The target was a YbjN domain-containing protein from Arthrobacter: MTPDEPRDPAPPLDGGQGLKNALRRVFDAQIPNYGDYNLVYAARHAGRGEAVTADTGYVIGYRWKPVELMIAPVDLTAITSAGVPVEVNMTNLAHALQWDDDDSYEVGTSTGRAFRFGVSEAPVLDIGPGSPLRLAQDDDVTDFRAFMESFISMA

The starting design was a 63-residue minibinder: PREFERVEMTHEEARRRLAELERIAAESEGREGEIAKANAIRLRRRIRDNPESERVIAWLEVP

The two are predicted to dock like this:
């Protein structure tokens, strides 16, 4: 039996709840999370058409009350912290916007820190030497986009 | 301004609340339906992501 057409590349494996839990642990290890933070994974400066290339990204915690982002850098090589988390709230927000060309977000603080990141419903993460893993976060992204629209309107 | 309330529930209460939110979202138009739809999403992900917790905690928008 011979194939009728060229073989397509295998789709990335789903990382499942295990991948989600590993990312959550990076956040929870540094920030008390008594059920007040909603979490989403965001790629650092993800542009249109770019593959997710994983040496760093963010686990972003956000809450509707009080309004706050907590940006925790993550190193995807071993799913570990890549830096001190940064809180962005109404007292230290310098700017917040969404870029028209790739829908990425940018937030900056009064101390001169700036973060540019993108979210997607099913990003492909390149973790260590293994095959890339897909992170299914569609409901998380839906809520996060609504939060960011509100957050930007207040900036 | 939008108002949110913190609601702490058992899993049984959370599933009942989710079913009600989904019904309102399907049956109501305008702001009430839109808020119920958004709240259903918020609660569904809290239930899904906290299966081992005794309590489900969600921040829901007040209509």
């Amino acid at each position: 039996m011979t194939p009728d057409e060229p073989r397509d590349p295998a789709p990335p494996l789903d990382g499942g709840q295990g991948l989600k839990n590993a990312l959550r642990r990076v956040f929870d290890a540094q920030i008390p999370n008594y059920g007040d933070y909603n979490l989403v994974y965001a790629a650092r400066h993800a542009g249109r058409g770019e593959a997710v290339t994983a040496d760093t990204g963010y686990v972003i915690g956000y809450r509707w009350k009080p309004v706050e982002l907590m940006i925790a850098p993550v190193d995807l090589t071993a799913i570990t912290s890549a830096g001190v988390p940064v809180e962005v709230n109404m007292t230290n927000l310098a700017h917040a916007l969404q870029w028209d060309d790739d829908d990425s977000y940018e937030v900056g603080t009064s101390t001169g820190r700036a973060f540019r990141f993108g979210v997607s419903e099913a990003p492909v993460l390149d973790i260590g030497p293994g095959s890339p893993l897909r992170l299914a976060q569609d409901d998380d992204v839906t809520d996060f986009r609504a939060f960011m629209e509100s957050f930007i309107s207040m900036a | 301004p939008r108002e949110f309330e913190r609601v702490e529930m058992t899993h049984e209460e959370a599933r009942r609340r989710l079913a009600e939110l989904e019904r309102i979202a399907a049956e109501s138009e305008g702001r009430e339906g839109e808020i119920a739809k958004a709240n259903a999403i918020r609660l569904r992900r809290r239930i899904r992501d906290n299966p081992e917790s005794e309590r489900v905690i969600a921040w829901l928008e007040v209509p």

The site on the target included a polar, basic helical face (Q17, K20, N21, R24), a loop running into a strand (Y34 to N38), a second loop bearing W64 and K65, and an acidic helical stretch (D139, D140, T142, D143). All structures and binding effects here were computed, and only experiments could confirm them.

Each mutant was built on, and compared with, the best design so far, called the template. The first template was the starting design, which could not be placed on the target with confidence.

## Mutant 1: R48A and P63N

The predicted effect of R48A and P63N on binding was detrimental. The swaps removed a positive charge from the binder's second helix and replaced its terminal proline. Neither design had a reliable pose, so contacts could not explain the loss.

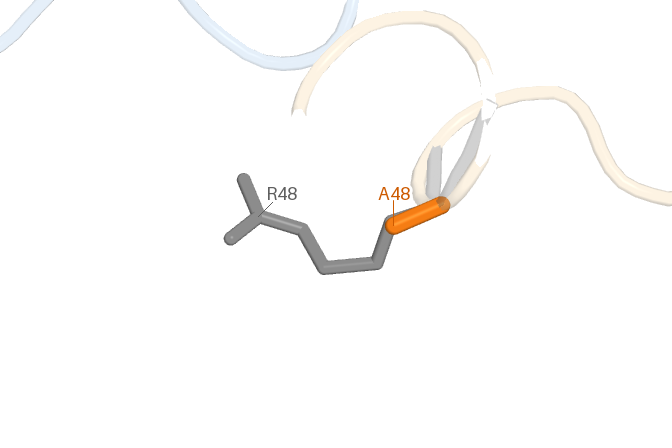
R48A, with the old binder laid onto the new pose and no target residue near enough to draw; close-ups show old side chains gray, new ones orange and target residues blue. These views use one predicted model apiece and draw its polar contacts as dashes; the text counts only contacts that most of the models share.

## Mutant 2: D49K

For the D49K mutant, we expected binding on par with the template's. This charge reversal on helix 2 left the placement uncertain and was not kept.

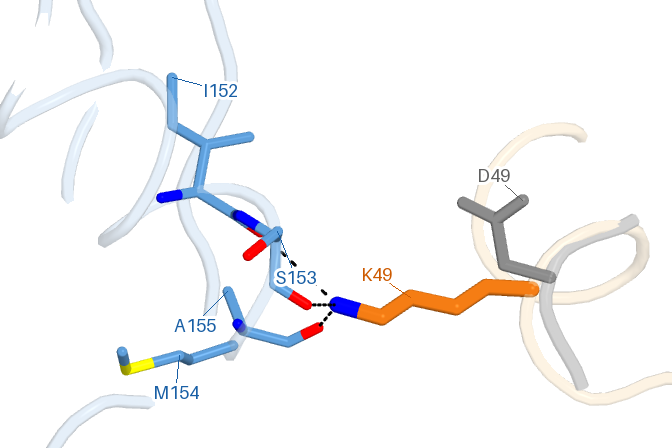
D49K with target I152, S153, M154 and A155, the old binder laid onto the new pose.

## Mutant 3: R44K and R46Q

Judged against the template, the modelled hold of the R44K and R46Q mutant was looser. Helix 2 gave up two guanidinium groups, though position 44 stayed positive. With no dependable pose, neither swap could be singled out.

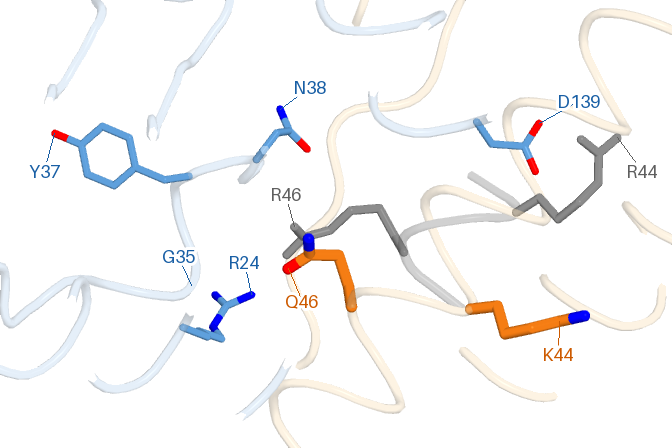
R44K and R46Q with target R24, G35, Y37, N38 and D139.

## Mutant 4: D49Y

With D49Y in place, the binder was predicted to underperform the template. An aromatic ring fared worse than lysine had at this helix 2 position, but the docking was too uncertain to say why.

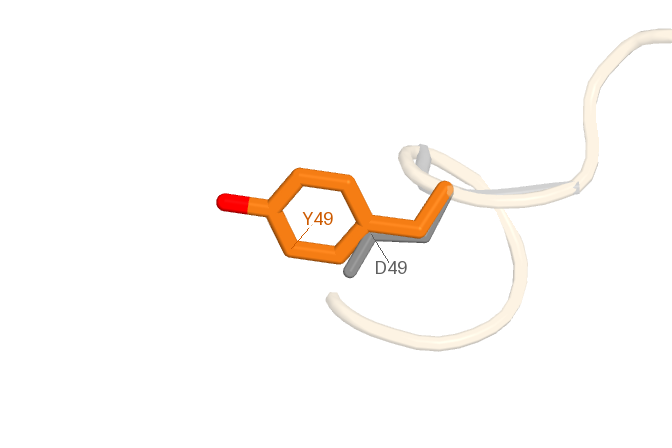
D49Y, with the old binder laid onto the new pose and no target residue in range.

## Mutant 5: R42Q

After R42Q, the template remained the better predicted binder. A neutral amide replaced a longer, positive side chain on helix 2, again without trustworthy contacts to interpret.

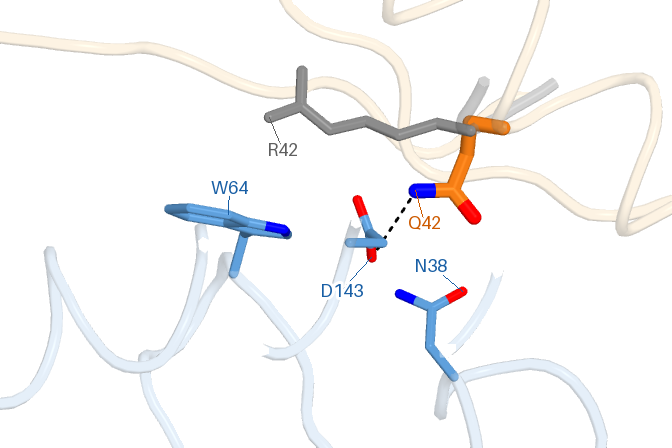
R42Q with target N38, W64 and D143.

## Mutant 6: R2H and F4W

Computed binding of the R2H and F4W mutant was impaired. The swaps put a histidine in the binder's N-terminal loop and a larger ring on its first strand. The binding mode stayed unresolved, as did the cause.

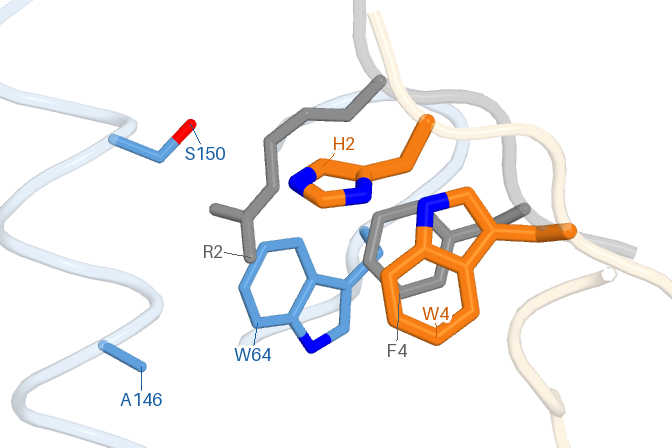
R2H and F4W with target W64, A146 and S150.

## Mutant 7: R15E

The modelled effect of R15E on binding was unfavorable. It reversed a charge on helix 1, with no settled pose to account for the result. The starting design was still the template.

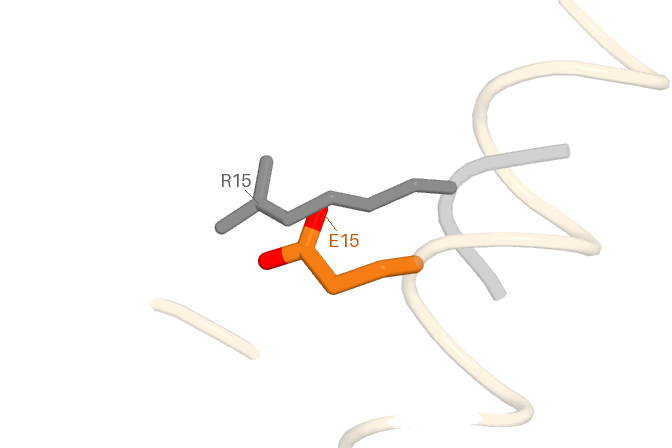
R15E, with no target residue close enough to draw.

## Mutant 8: R46K and V62I

For the R46K and V62I mutant, we expected stronger binding than the template's. The binder now took a defined pose, in which K46 on helix 2 hydrogen-bonded to the backbone of target G35 and Y37. Lysine's compact ammonium group may have fitted between those carbonyls better than arginine's broad guanidinium.

Binder I62, in the C-terminal loop, made no persistent target contact, although the swaps were never tested separately. Both went into the new template.

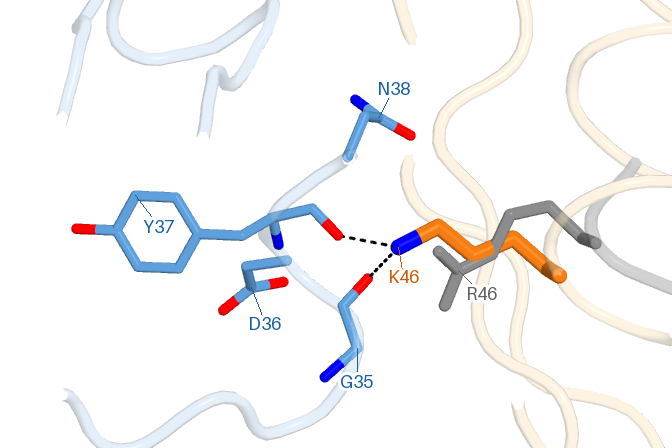
R46K with target G35, D36, Y37 and N38.

## Mutant 9: I41Y and I57Y

Against the template, the predicted hold of the I41Y and I57Y mutant was far looser. Binder I41 on helix 2 had rested against target D139 and T142, and binder I57 on strand 2 against target G35. With the tyrosines, the pose became uncertain again. One or both rings were probably too bulky for these close approaches.

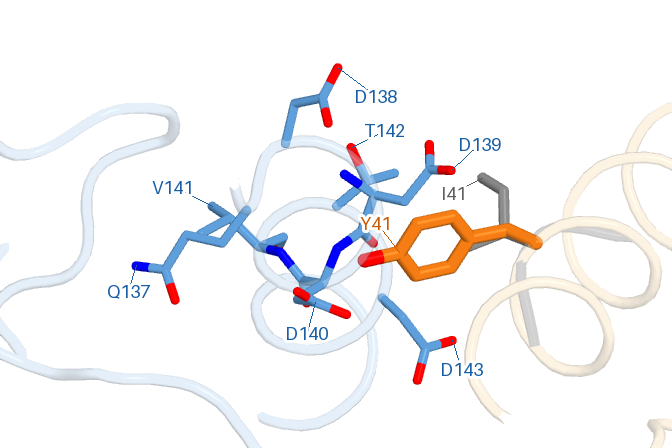
I41Y, with the mutant laid onto the earlier design's pose beside target Q137 to D143.

## Mutant 10: R45I

With R45I in place, the binder was predicted to outperform the template by a wide margin. The helix 2 arginine had looked well suited: it formed salt bridges with target D140 and D143, lay against D140, and hydrogen-bonded to target Y62 and the L39 backbone. Isoleucine simply sat against target D139.

The neighbors adjusted too. Binder K46 gained a hydrogen bond to target N38, while binder R48 and D49 settled against target Q17 and R24, respectively. Binder R6 lost its links to target Y34 and D36, and the backbone of binder D49 lost a hydrogen bond to target R24.

Burying a long, charged side chain may have cost more in desolvation and crowding than its bonds repaid, whereas isoleucine may have let the helix seat better. This mutant became the template.

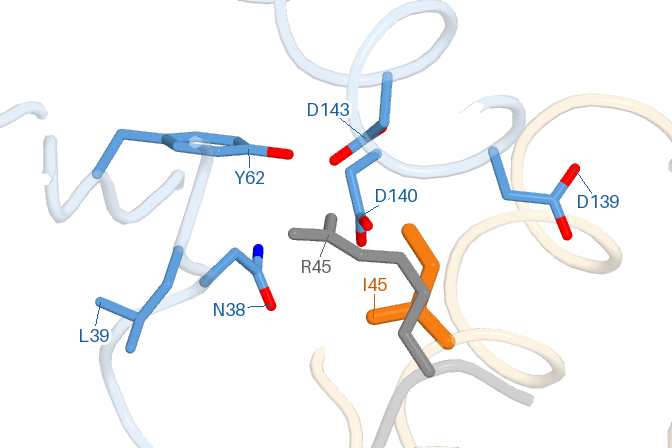
R45I with target N38, L39, Y62, D139, D140 and D143.

## Mutant 11: E29G

E29G gave a mutant predicted to match the template. Neither glutamate nor glycine in this binder loop engaged the target consistently, and the swap was not retained.

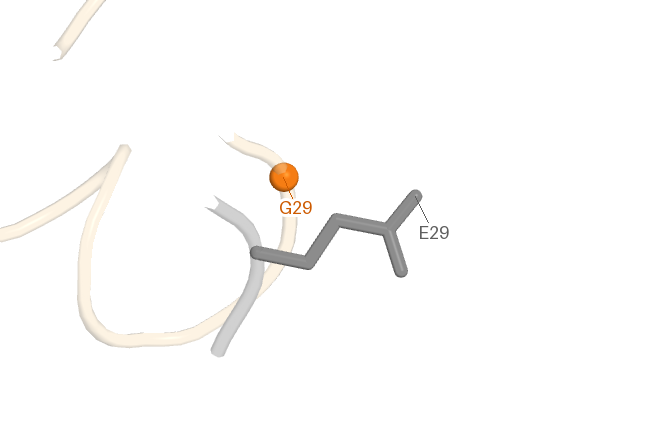
E29G, with no target residue within drawing range.

## Mutant 12: I45R and D49Y

Modelled binding of the I45R and D49Y mutant was severely impaired, and its pose was no longer reliable. In the template, binder I45 had leaned on target D139, and binder D49 had formed salt bridges with target K20 and R24, despite lying near the like charge of target D140. Undoing R45I could plausibly explain much of the drop, and losing the carboxylate may have added to it.

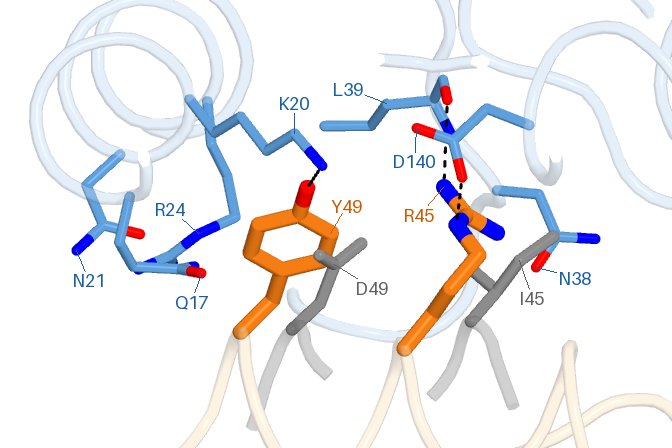
I45R and D49Y with target Q17, K20, N21, R24, N38, L39 and D140.

## Mutant 13: E3W

The computed effect of E3W on binding was neutral. This position in the binder's N-terminal loop had no lasting target contact before or after. Binder I45 picked up a contact with target D143 to no evident benefit, and the template stood.

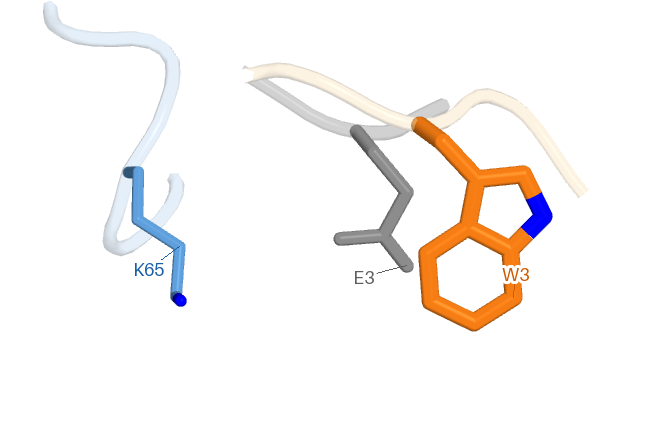
E3W with target K65.

## Mutant 14: R42M and K46S

For the R42M and K46S mutant, we expected much weaker binding than the template's. Binder R42 had lain against target W64 and formed a salt bridge with D143, while binder K46 had bonded to target G35, Y37 and N38.

The mutant docked differently, with its M42 against target A22 and R25 and its S46 hydrogen-bonded to that same arginine. Methionine cannot form a salt bridge and serine lacks lysine's reach, so the pair probably removed anchors of the earlier pose.

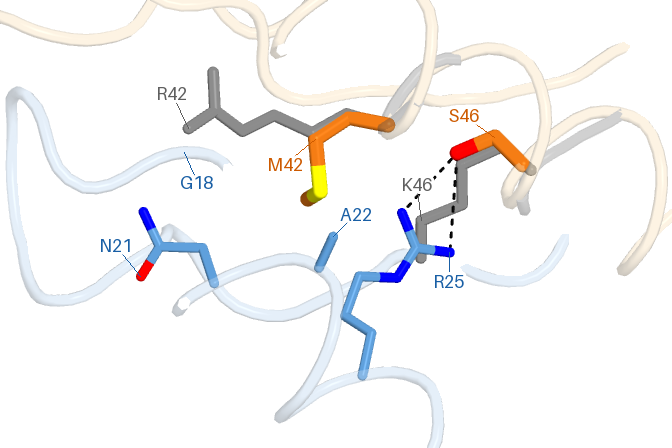
R42M and K46S with target G18, N21, A22 and R25, the old binder laid onto the new pose.

## Mutant 15: R44M

Compared with the template, the R44M mutant had a far looser predicted hold. The helix 2 arginine had formed a salt bridge with target D139, which methionine only grazed. Binder I41 also lost target T142, and binder D49 lost its packing and salt bridge with target R24, although binder R6 regained a salt bridge with target D36. The charge pair at position 44 seemed to help keep the whole helix seated.

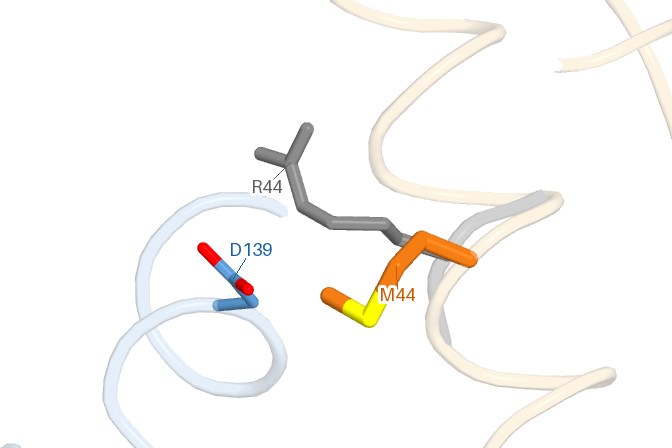
R44M with target D139.

## Mutant 16: I45K and K46W

With I45K and K46W in place, the binder was predicted to fall far short of the template. Where binder I45 had met target D139, K45 contacted target D139, D140 and D143 and hydrogen-bonded to N38. Binder W46 kept none of the lysine's bonds to target G35, Y37 and N38 and found no stable partner. Binder R48 gained a salt bridge with target D139 but lost its packing against target Q17.

Losing the backbone bonds and burying a charge at position 45 were both plausible costs, which this mutant could not separate.

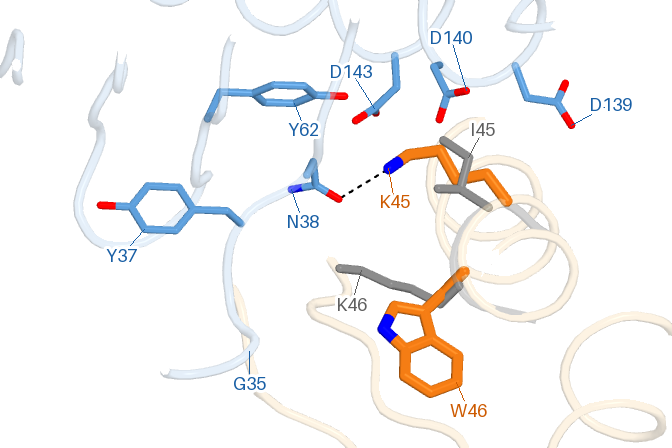
I45K and K46W with target G35, Y37, N38, Y62, D139, D140 and D143.

## Mutant 17: N50F

Once N50F was made, the template was outperformed in predicted binding. The asparagine, in the loop after helix 2, had made no regular target contact, and phenylalanine only brushed target G35.

Elsewhere, binder R6 recovered its hydrogen bond to the target Y34 backbone and its salt bridge with D36, and binder I45 added packing against target D140. Binder I41 lost target T142, and binder K46 lost target N38. The ring's own contact explained little, so the benefit may have come from a small shift in seating. The swap was kept.

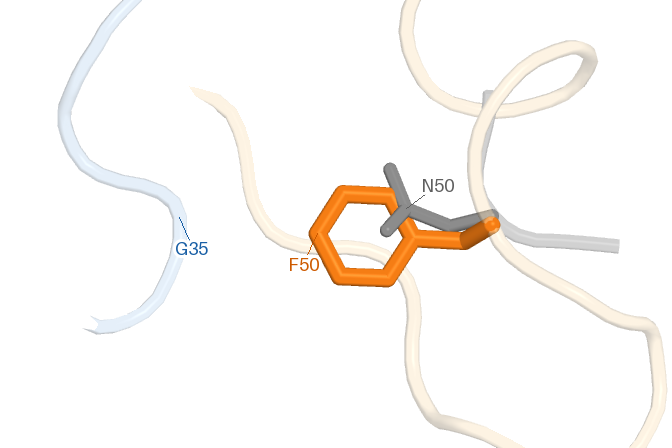
N50F with target G35.

## The final design

Mutant 17 was the best overall. It carried R45I, R46K, N50F and V62I, had a confidently modelled interface, and was predicted to bind far better than the starting design.

Its sequence was: PREFERVEMTHEEARRRLAELERIAAESEGREGEIAKANAIRLRIKIRDFPESERVIAWLEIP

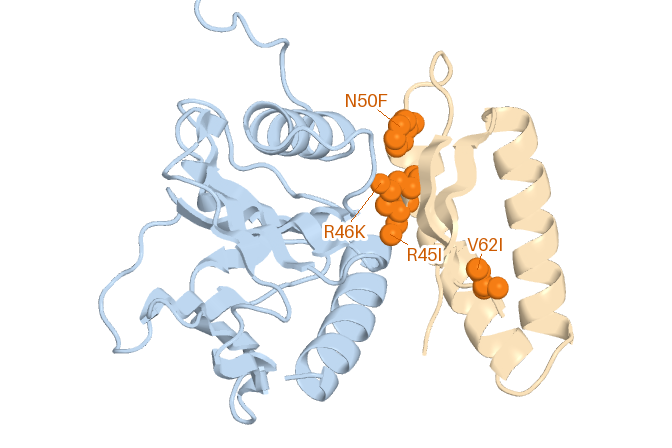
The final complex, with the target pale blue, the binder pale orange and side chains that differ from the start as orange spheres.

## What this target wanted

The predictions favored an interface built on binder helix 2, with arginine at 44 to pair with target D139 and a compact hydrophobe, isoleucine, at 45 against target D139 and D140. Single swaps supported both choices. Paired swaps pointed to lysine at 46 for the target G35 and Y37 backbone, arginine at 42 for target W64 and D143, isoleucines at 41 and 57, and aspartate at 49 facing target K20 and R24.

Phenylalanine was favored at binder position 50. In the final model, binder R48 also engaged target Q17 and D140, binder R2 and F4 lay against target W64, and binder R6 and W59 bonded to target D36.

The predictions argued against stripping the charge from binder position 44 or restoring arginine at 45, however inviting the nearby acids looked. Less directly, they disfavored uncharged residues at 42 and 46, lysine at 45, and bulky rings at 41, 46, 49 and 57.